Q: A lone tryptophan sits amid the charged side chains of a mostly helical site on a globin domain-containing protein from Hyphomicrobiales. The binder is an antibody Fv, numbered sequentially along each chain.

The target is: MTEDDIALVRESFAQLNRRRTETAVLFYGRLFEIAPETRALFKDDLAIQRAALMEFLAVVMATLRDPRGLKILLRKLGRSHRGYGVADRHYDQVGEALLWTLRTSLGEGFGPQMERVWTTLYAEIASTMMTADLEA

The starting design is: VH: EVQLQQSGPELVKPGASVKISCKASGYKFTISFMHWVKQSHGKSLEWVGYTPTYSDKAGYNQKFKSKATLTLDNSSRTAYMELRSLTSEDSAVYYCVRTEYLSEDETSDYWGQGTTLTVSS VL: DIKMTQSPSSMYASLGERVTITCKASQGISNEVSWFQQKPGKSPKTLIYRASNLADGVPSRFSGSGSGQDYSLTISSLEYEDMGIYYCLQDFSYPLTFGAGTKLELK

Co-folded model of the target and the binder:
């Protein structure tokens, strides 16, 4: 990621973070609409789920300049998610829900640059998590 | 490899509507952006709008907002563009374009073969 | 809307010649420009994305450069199969907008 890309992602995240509860409600609402079966993976208290999403994104934002450290974290999470029965198709559905949430929350502020940068970031996150056991 | 197959040429009368399809296959990643482009007189290019795969809500060039309706059927991997109240000014070749942003900051564009629309009385 | 002013509108060049086509945006677009080629009777093919990145399968004689408002596509040594129309496209802001095209013909 370029420094301009990092700035775009952090600025848009800061906007979402000012509305943490609304952002999480949008995300999980959309996810469960497009993938109802994923609800079983998130049977915990909804408040805990909302905090976990925003905390994960905050960690990603803090780690954008340390791509090796981010990969180590993502591989650990990917191994854990497979243990819970998360399949490859679920990563696509999570990405759909996340990008939909960004577009819905940011409106016209979610232009072509932000669409590209968030899509690329999510693709890297998902690829790293899905292939965690295949890499030395 | 990604392939886009558009529906065949259309010859229609003024005032009618037409629905052009664009079926995508062979892609590795489901999150993408399906754009539509109008080419007039074999040269002039205009962006009509797009549909991201993660949303039912299309984005439009304001010039085309009253002319075009863009939809996406994710289950059939087919994008549609409906053009309504056709006039001779709508005669053109229309392209669908799939844009993918890949995990290593790599961008790929795939162009359909084009659909020729002729509006004639 | 961002206007993309492309020049020249047409040109003649000889095999092996260095060819340069330019686009000027009506505002800064932070390298969010693509270049594509359309051969007669064919659909367009993307050559360059984000100002300077060569798309897969595109010969290395093609290159892109520029910044701010001013961008260029260069063919280092013209080949017969390079005949066609070349377009720039900005994807910095919606609506996406194209240059008018440059028709490249063999001398």
């Amino acid at each position: 990621m370029t420094e301009d890309d990092i700035a775009l992602v952090r600025e848009s995240f800061a906007q979402l973070n000012r509305r943490r509860t609304e952002t999480a409600v949008l995300f999980y609402g959309r996810l469960f609409e497009i993938a109802p079966e994923t609800r079983a993976l998130f049977k915990d208290d909804l408040a805990i789920q909302r905090a976990a999403l925003m905390e994960f994104l905050a960690v990603v934002m803090a780690t954008l300049r340390d791509p090796r450290g981010l990969k180590i974290l993502l591989r650990k999470l990917g191994r854990s998610h497979r243990g819970y029965g998360v399949a490859d198709r679920h990563y696509d559905q999570v990405g759909e829900a996340l990008l939909w949430t960004l577009r819905t929350s940011l409106g016209e502020g979610f232009g072509p640059q932000m669409e590209r940068v968030w899509t690329t970031l999510y693709a890297e996150i998902a690829s790293t998590m899905m292939t965690a056991d295949l890499e030395a | 490899e990604v392939q886009l197959q558009q529906s065949g040429p259309e010859l229609v009368k003024p005032g009618a509507s037409v629905k052009i399809s664009c079926k995508a296959s062979g892609y590795k990643f489901t999150i993408s952006f399906m754009h539509w482009v109008k080419q007039s007189h074999g040269k002039s290019l205009e962006w009509v709008g797009y549909t991201p795969t993660y949303s039912d809500k299309a984005g439009y060039n304001q010039k085309f907002k009253s002319k075009a309706t863009l939809t996406l059927d994710n289950s059939s991997r087919t994008a549609y563009m409906e053009l309504r109240s056709l006039t001779s000014e709508d005669s053109a070749v229309y392209y669908c374009v799939r844009t993918e942003y890949l995990s290593e900051d790599e961008t790929s564009d795939y162009w359909g073969q084009g659909t020729t629309l002729t509006v004639s009385s | 809307d961002i206007k993309m002013t492309q020049s020249p509108s047409s040109m003649y060049a000889s095999l092996g010649e260095r060819v340069t086509i330019t686009c000027k945006a009506s505002q800064g677009i932070s390298n969010e420009v693509s270049w594509f080629q359309q051969k007669p009777g064919k659909s367009p093919k993307t050559l360059i994305y984000r100002a300077s990145n060569l798309a897969d399968g595109v010969p290395s004689r093609f290159s892109g450069s520029g910044s701010g408002q001013d961008y260029s596509l260069t063919i280092s040594s013209l080949e017969y199969e390079d005949m066609g129309i070349y377009y720039c496209l900005q994807d910095f802001s919606y609506p996406l907008t194209f240059g008018a095209g440059t028709k490249l013909e063999l001398k």

How are swaps judged?

A: Each round is compared with the baseline, the best design so far. Every structure and effect on binding comes from computation rather than experiment.

Q: What happens with heavy p.Gly59Leu / light p.Arg50Ile / light p.Tyr94Thr?

A: The design ranks about the same, so the baseline stays. The antibody sits differently: light Thr94 meets target Arg79, whereas the tyrosine hydrogen-bonds to target Glu115. Light position 50 trades target Arg116 for Ile72, and heavy Leu59 reaches target Ser80, Gly83 and Tyr84. The new contacts may offset those lost.

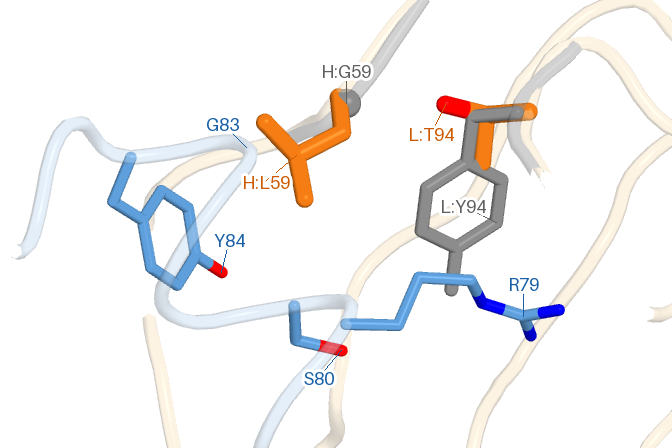
Light p.Tyr94Thr / heavy p.Gly59Leu, with old side chains in gray overlaid on the new pose, new ones in orange, and target Arg79, Ser80, Gly83 and Tyr84 in blue. Only one of the repeated predictions is pictured each time, with dashes for its possible hydrogen bonds; a bond that most other predictions lack is treated as absent in the text.

Q: And heavy p.Pro52Leu / heavy p.Asp105Glu?

A: The modelled interaction gets far weaker. The pose changes, and heavy Leu52 lacks the proline's contact with target Arg103. Neither acid at heavy 105 has a stable partner. Proline may shape its loop, though the swaps are not separated.

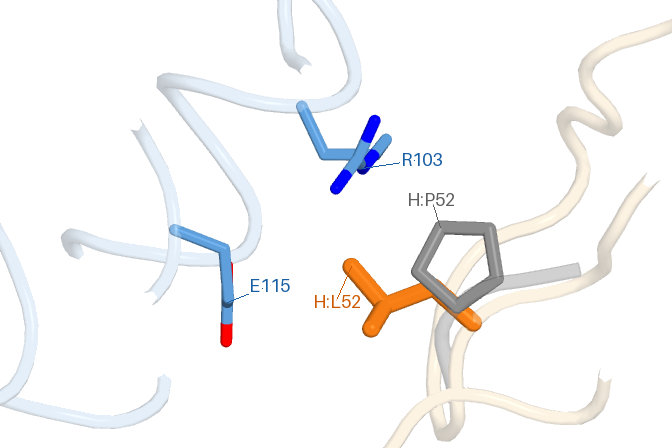
Heavy p.Pro52Leu, overlaid on the new pose, with target Arg103 and Glu115.

Q: What about heavy p.Ser55Asp / heavy p.Glu104Ser?

A: This ranks better and becomes the baseline. Heavy Asp55 turns a hydrogen bond with target Arg103 into a salt bridge and rests against target Trp100. Heavy Glu104 only grazes target Glu124, while serine makes a backbone hydrogen bond with it and touches target Met1. Pairing opposite charges and removing an acid near another acid may both help.

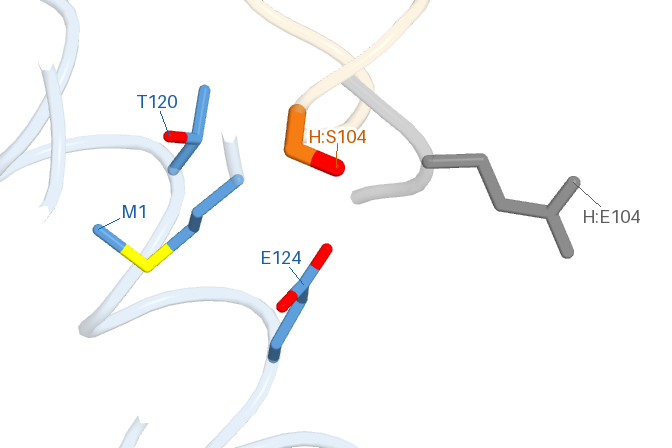
Heavy p.Glu104Ser, overlaid on the new pose, with target Met1, Thr120 and Glu124.

Q: How does heavy p.Tyr50Gln / heavy p.Asp55Tyr / light p.Tyr94Arg fare?

A: It ranks far worse, and no reliable pose emerges. In the baseline, both replaced tyrosines hydrogen-bond to target Glu115, and heavy Tyr50 and Asp55 hold target Arg103. Disturbing so much of that network is a plausible cause.

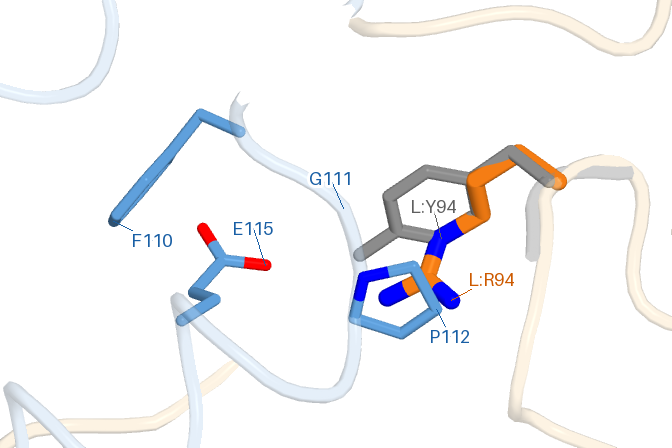
Light p.Tyr94Arg, overlaid on the earlier pose, with target Gly111, Pro112 and Glu115.

Q: What comes of heavy p.Tyr54His / heavy p.Ser104Thr?

A: It is predicted to bind more weakly. Heavy His54 keeps contact with target Arg30, Glu96 and Leu99 but loses Trp100, Arg103 and the hydrogen bond to Glu115. The smaller ring probably fills this space less well, although heavy Thr104 also loses target Met1.

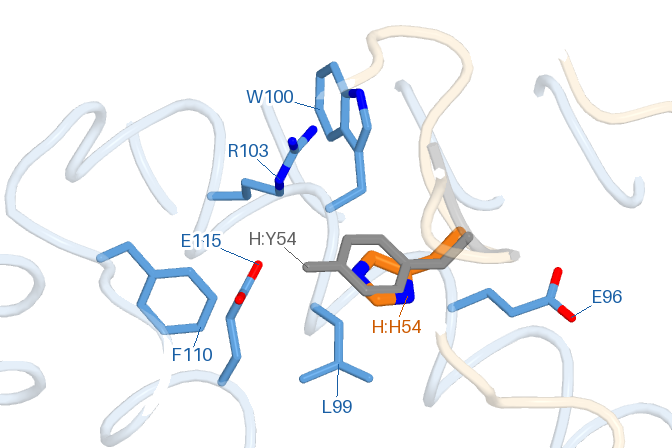
Heavy p.Tyr54His with target Glu96, Leu99, Trp100 and Arg103.

Q: And heavy p.Tyr54Asn / light p.Arg50Glu / light p.Tyr94Ile?

A: The modelled interaction becomes much weaker, with no trustworthy placement. An acid at light 50 could in principle suit target Arg116, but any benefit seems outweighed by removing two well-connected tyrosines.

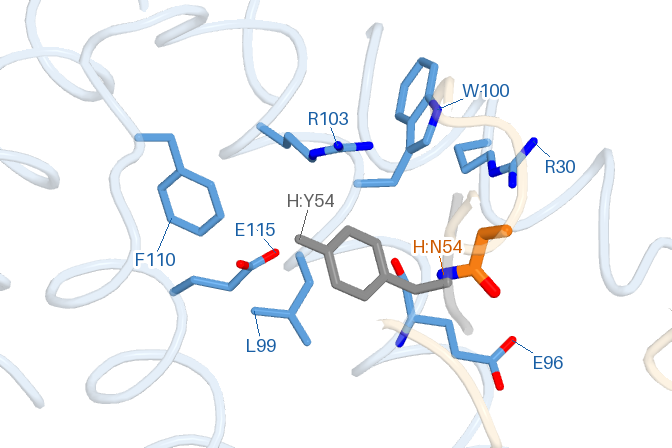
Heavy p.Tyr54Asn, overlaid on the earlier pose, with target Leu99, Trp100 and Arg103.

Q: What does heavy p.Tyr54Gln / heavy p.Tyr101Ser / light p.Phe92Tyr do?

A: Predicted binding is far weaker, and the pose is too uncertain to read. The swaps remove the heavy Tyr54 ring and the heavy Tyr101 ring, which lies along target Arg116, Thr119 and Thr120. Lost packing is a likely cause, with the light swap's share unknown.

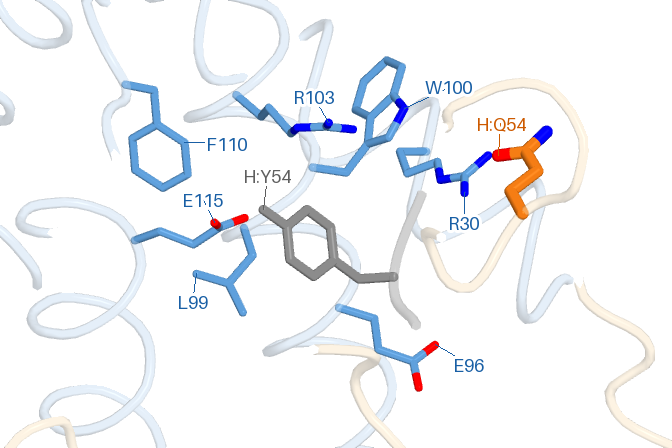
Heavy p.Tyr54Gln, overlaid on the earlier pose, with target Leu99, Trp100 and Arg103.

Q: How about heavy p.Phe33Tyr / heavy p.Ser103Pro / heavy p.Ser104Asn?

A: The design is predicted to bind more tightly, and all three swaps join the baseline. Heavy Tyr33 keeps the ring contacts with target Glu115 and Thr119 and adds a hydrogen bond to the latter. Heavy Pro103 settles against target Ala123 and Glu124, where serine only skims the helix. Heavy Asn104 keeps its backbone bond but leaves target Met1, whose backbone now bonds to heavy Asp105. Heavy Tyr54 loses its bond to target Glu115. No single swap can take the credit.

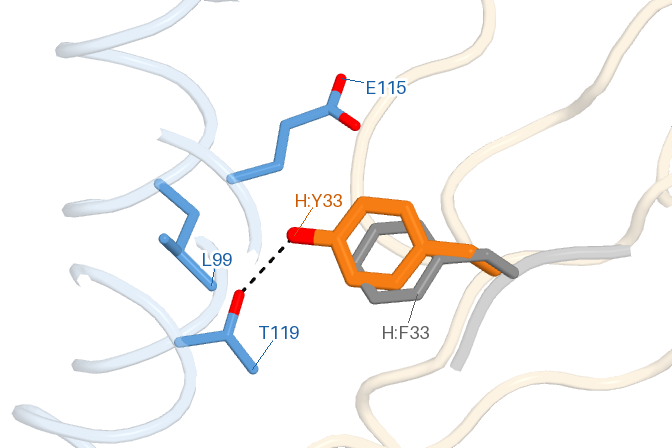
Heavy p.Phe33Tyr with target Leu99, Glu115 and Thr119.

Q: And light p.Val33Leu / light p.Phe92Val?

A: The ranking hardly moves, and the baseline stands. Light position 33 has no lasting target contact either way. Light Val92 mostly gives up target Gln113, while light Leu96 gains target Pro112, perhaps compensating.

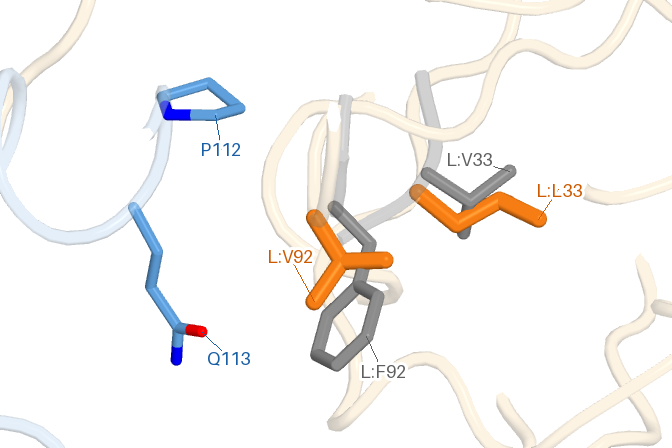
Light p.Phe92Val / light p.Val33Leu with target Pro112 and Gln113.

Q: What follows from heavy p.Ile31Lys / heavy p.Tyr33Arg?

A: It ranks far worse. Heavy Lys31 and Arg33 form salt bridges with target Asp92 and Glu115, respectively. However, the isoleucine's packing against target Gly95, Glu96 and Leu99 disappears, as does the tyrosine's hold on target Thr119, and heavy Tyr50 loses target Glu115. These charge pairs apparently cannot replace a close fit.

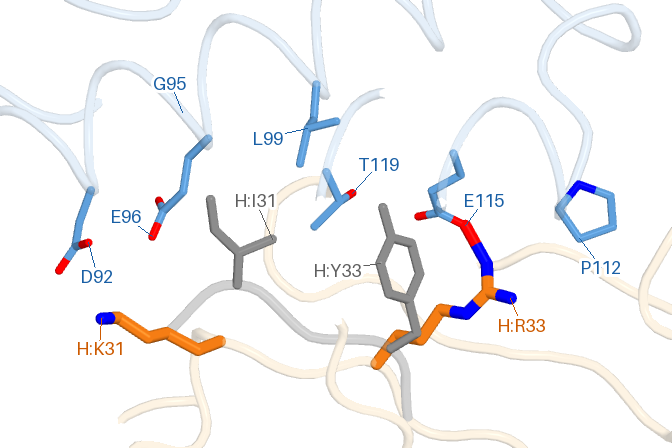
Heavy p.Ile31Lys / heavy p.Tyr33Arg with target Asp92, Leu99, Glu115 and Thr119.

Q: What about light p.Arg50Leu / light p.Ser93Tyr?

A: Predicted binding is essentially unchanged, so neither is kept. Light Leu50 still touches target Arg116 without placing a positive charge beside it, and light 93 only brushes target Pro112 either way. The contacts do not explain why easing that repulsion brings no gain.

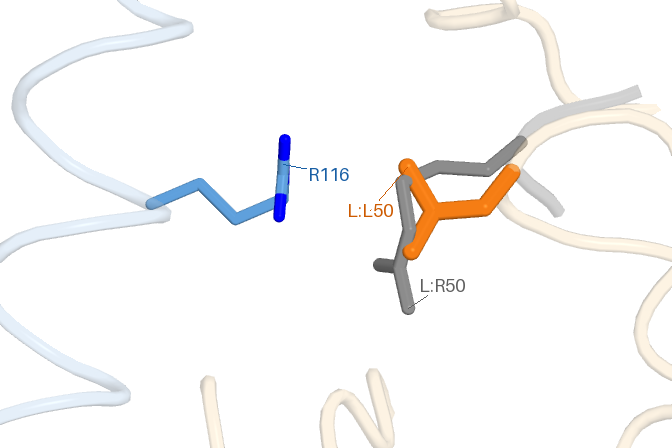
Light p.Arg50Leu with target Arg116.

Q: And heavy p.Tyr101Arg / heavy p.Pro103Leu / heavy p.Asp105His?

A: The modelled interaction gets weaker. Heavy Arg101 still meets target Arg116 and Thr119, and heavy Leu103 adds target Ser127, but heavy His105 loses the bond to target Met1. That loss, or the positive charge beside target Arg116, may be responsible.

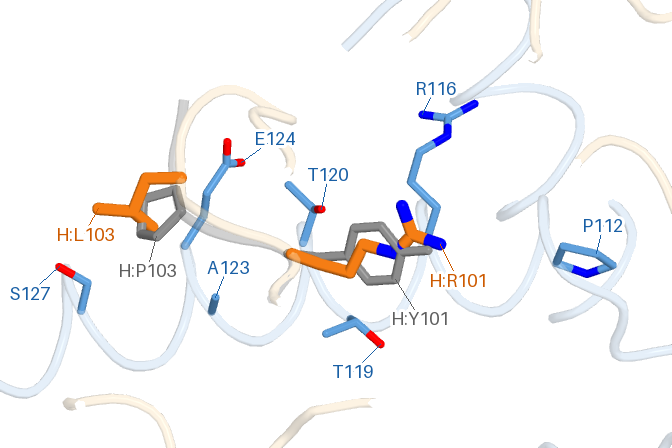
Heavy p.Tyr101Arg / heavy p.Pro103Leu with target Arg116, Thr119, Ala123 and Ser127.

Q: How does heavy p.Pro103His / light p.Glu32Leu do?

A: It ranks about level, leaving the baseline in place. Light Leu32 forfeits a salt bridge to target Arg116 and a hydrogen bond to target Gln113. Gains may balance this: heavy His103 adds target Ser127, and hydrogen bonds appear elsewhere to target Glu96 and Gln113.

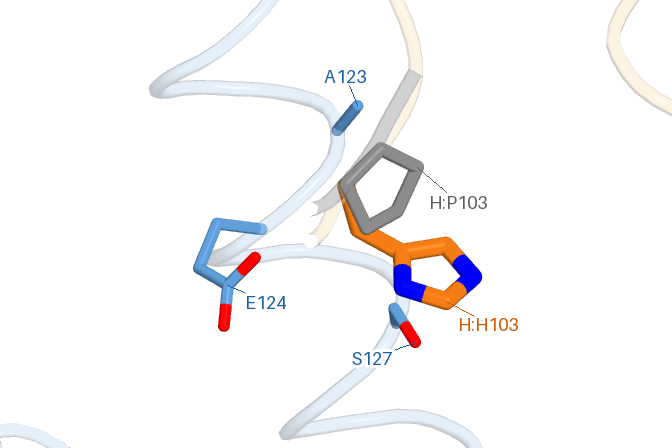
Heavy p.Pro103His with target Ala123, Glu124 and Ser127.

Q: What happens with heavy p.Tyr54His / heavy p.Asp55Asn / light p.Tyr94Met?

A: It is predicted to bind far more weakly, without a dependable pose. The swaps shrink the ring beside target Trp100, neutralize the partner of target Arg103 and remove a hydroxyl facing target Glu115. These losses probably add up.

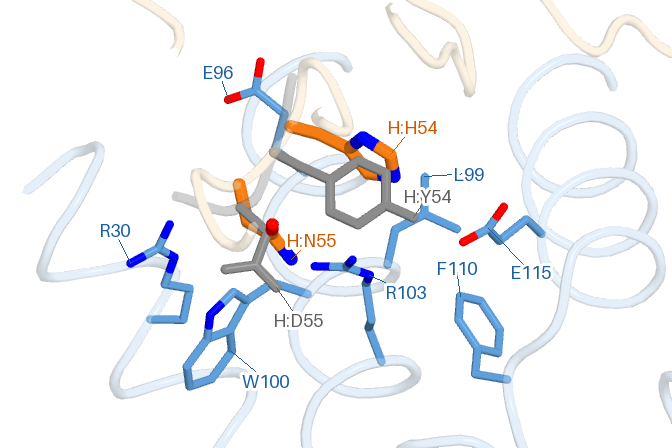
Heavy p.Tyr54His / heavy p.Asp55Asn, overlaid on the earlier pose, with target Trp100, Arg103 and Glu115.

Q: Which design is best overall?

A: The one carrying heavy p.Phe33Tyr / heavy p.Ser55Asp / heavy p.Ser103Pro / heavy p.Glu104Asn. It ranks far better than the start, with a confidently predicted interface.

Its sequence is: VH: EVQLQQSGPELVKPGASVKISCKASGYKFTISYMHWVKQSHGKSLEWVGYTPTYDDKAGYNQKFKSKATLTLDNSSRTAYMELRSLTSEDSAVYYCVRTEYLPNDETSDYWGQGTTLTVSS VL: DIKMTQSPSSMYASLGERVTITCKASQGISNEVSWFQQKPGKSPKTLIYRASNLADGVPSRFSGSGSGQDYSLTISSLEYEDMGIYYCLQDFSYPLTFGAGTKLELK

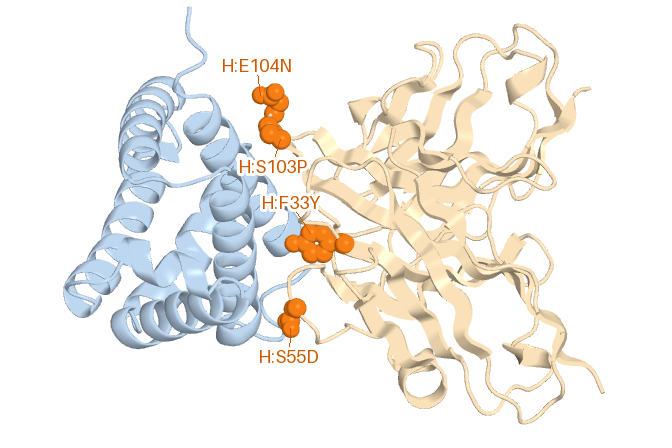
The whole final complex, with the target pale blue, the binder pale orange and side chains differing from the start as orange spheres.

Q: What does this target want from a binder?

A: The predictions favor close aromatic packing backed by hydrogen bonds, though grouped swaps leave individual roles inferred. That means tyrosine at heavy 54 against target Leu99 and Trp100, and tyrosines at heavy 33, heavy 50 and light 94 around target Glu115. Target Arg103 suits an acid at heavy 55 and proline at heavy 52, while heavy 31 suits a hydrophobic side chain.

Along the helix from target Arg116 to Glu124, they favor heavy Tyr101, proline or possibly histidine at heavy 103, and a small neutral polar residue at heavy 104, with heavy Asp105 reaching target Met1. Light 32, 50, 92 and 93 appear more tolerant. Avoid replacing the central tyrosines or trading snug packing for long, positively charged side chains, even where salt bridges form.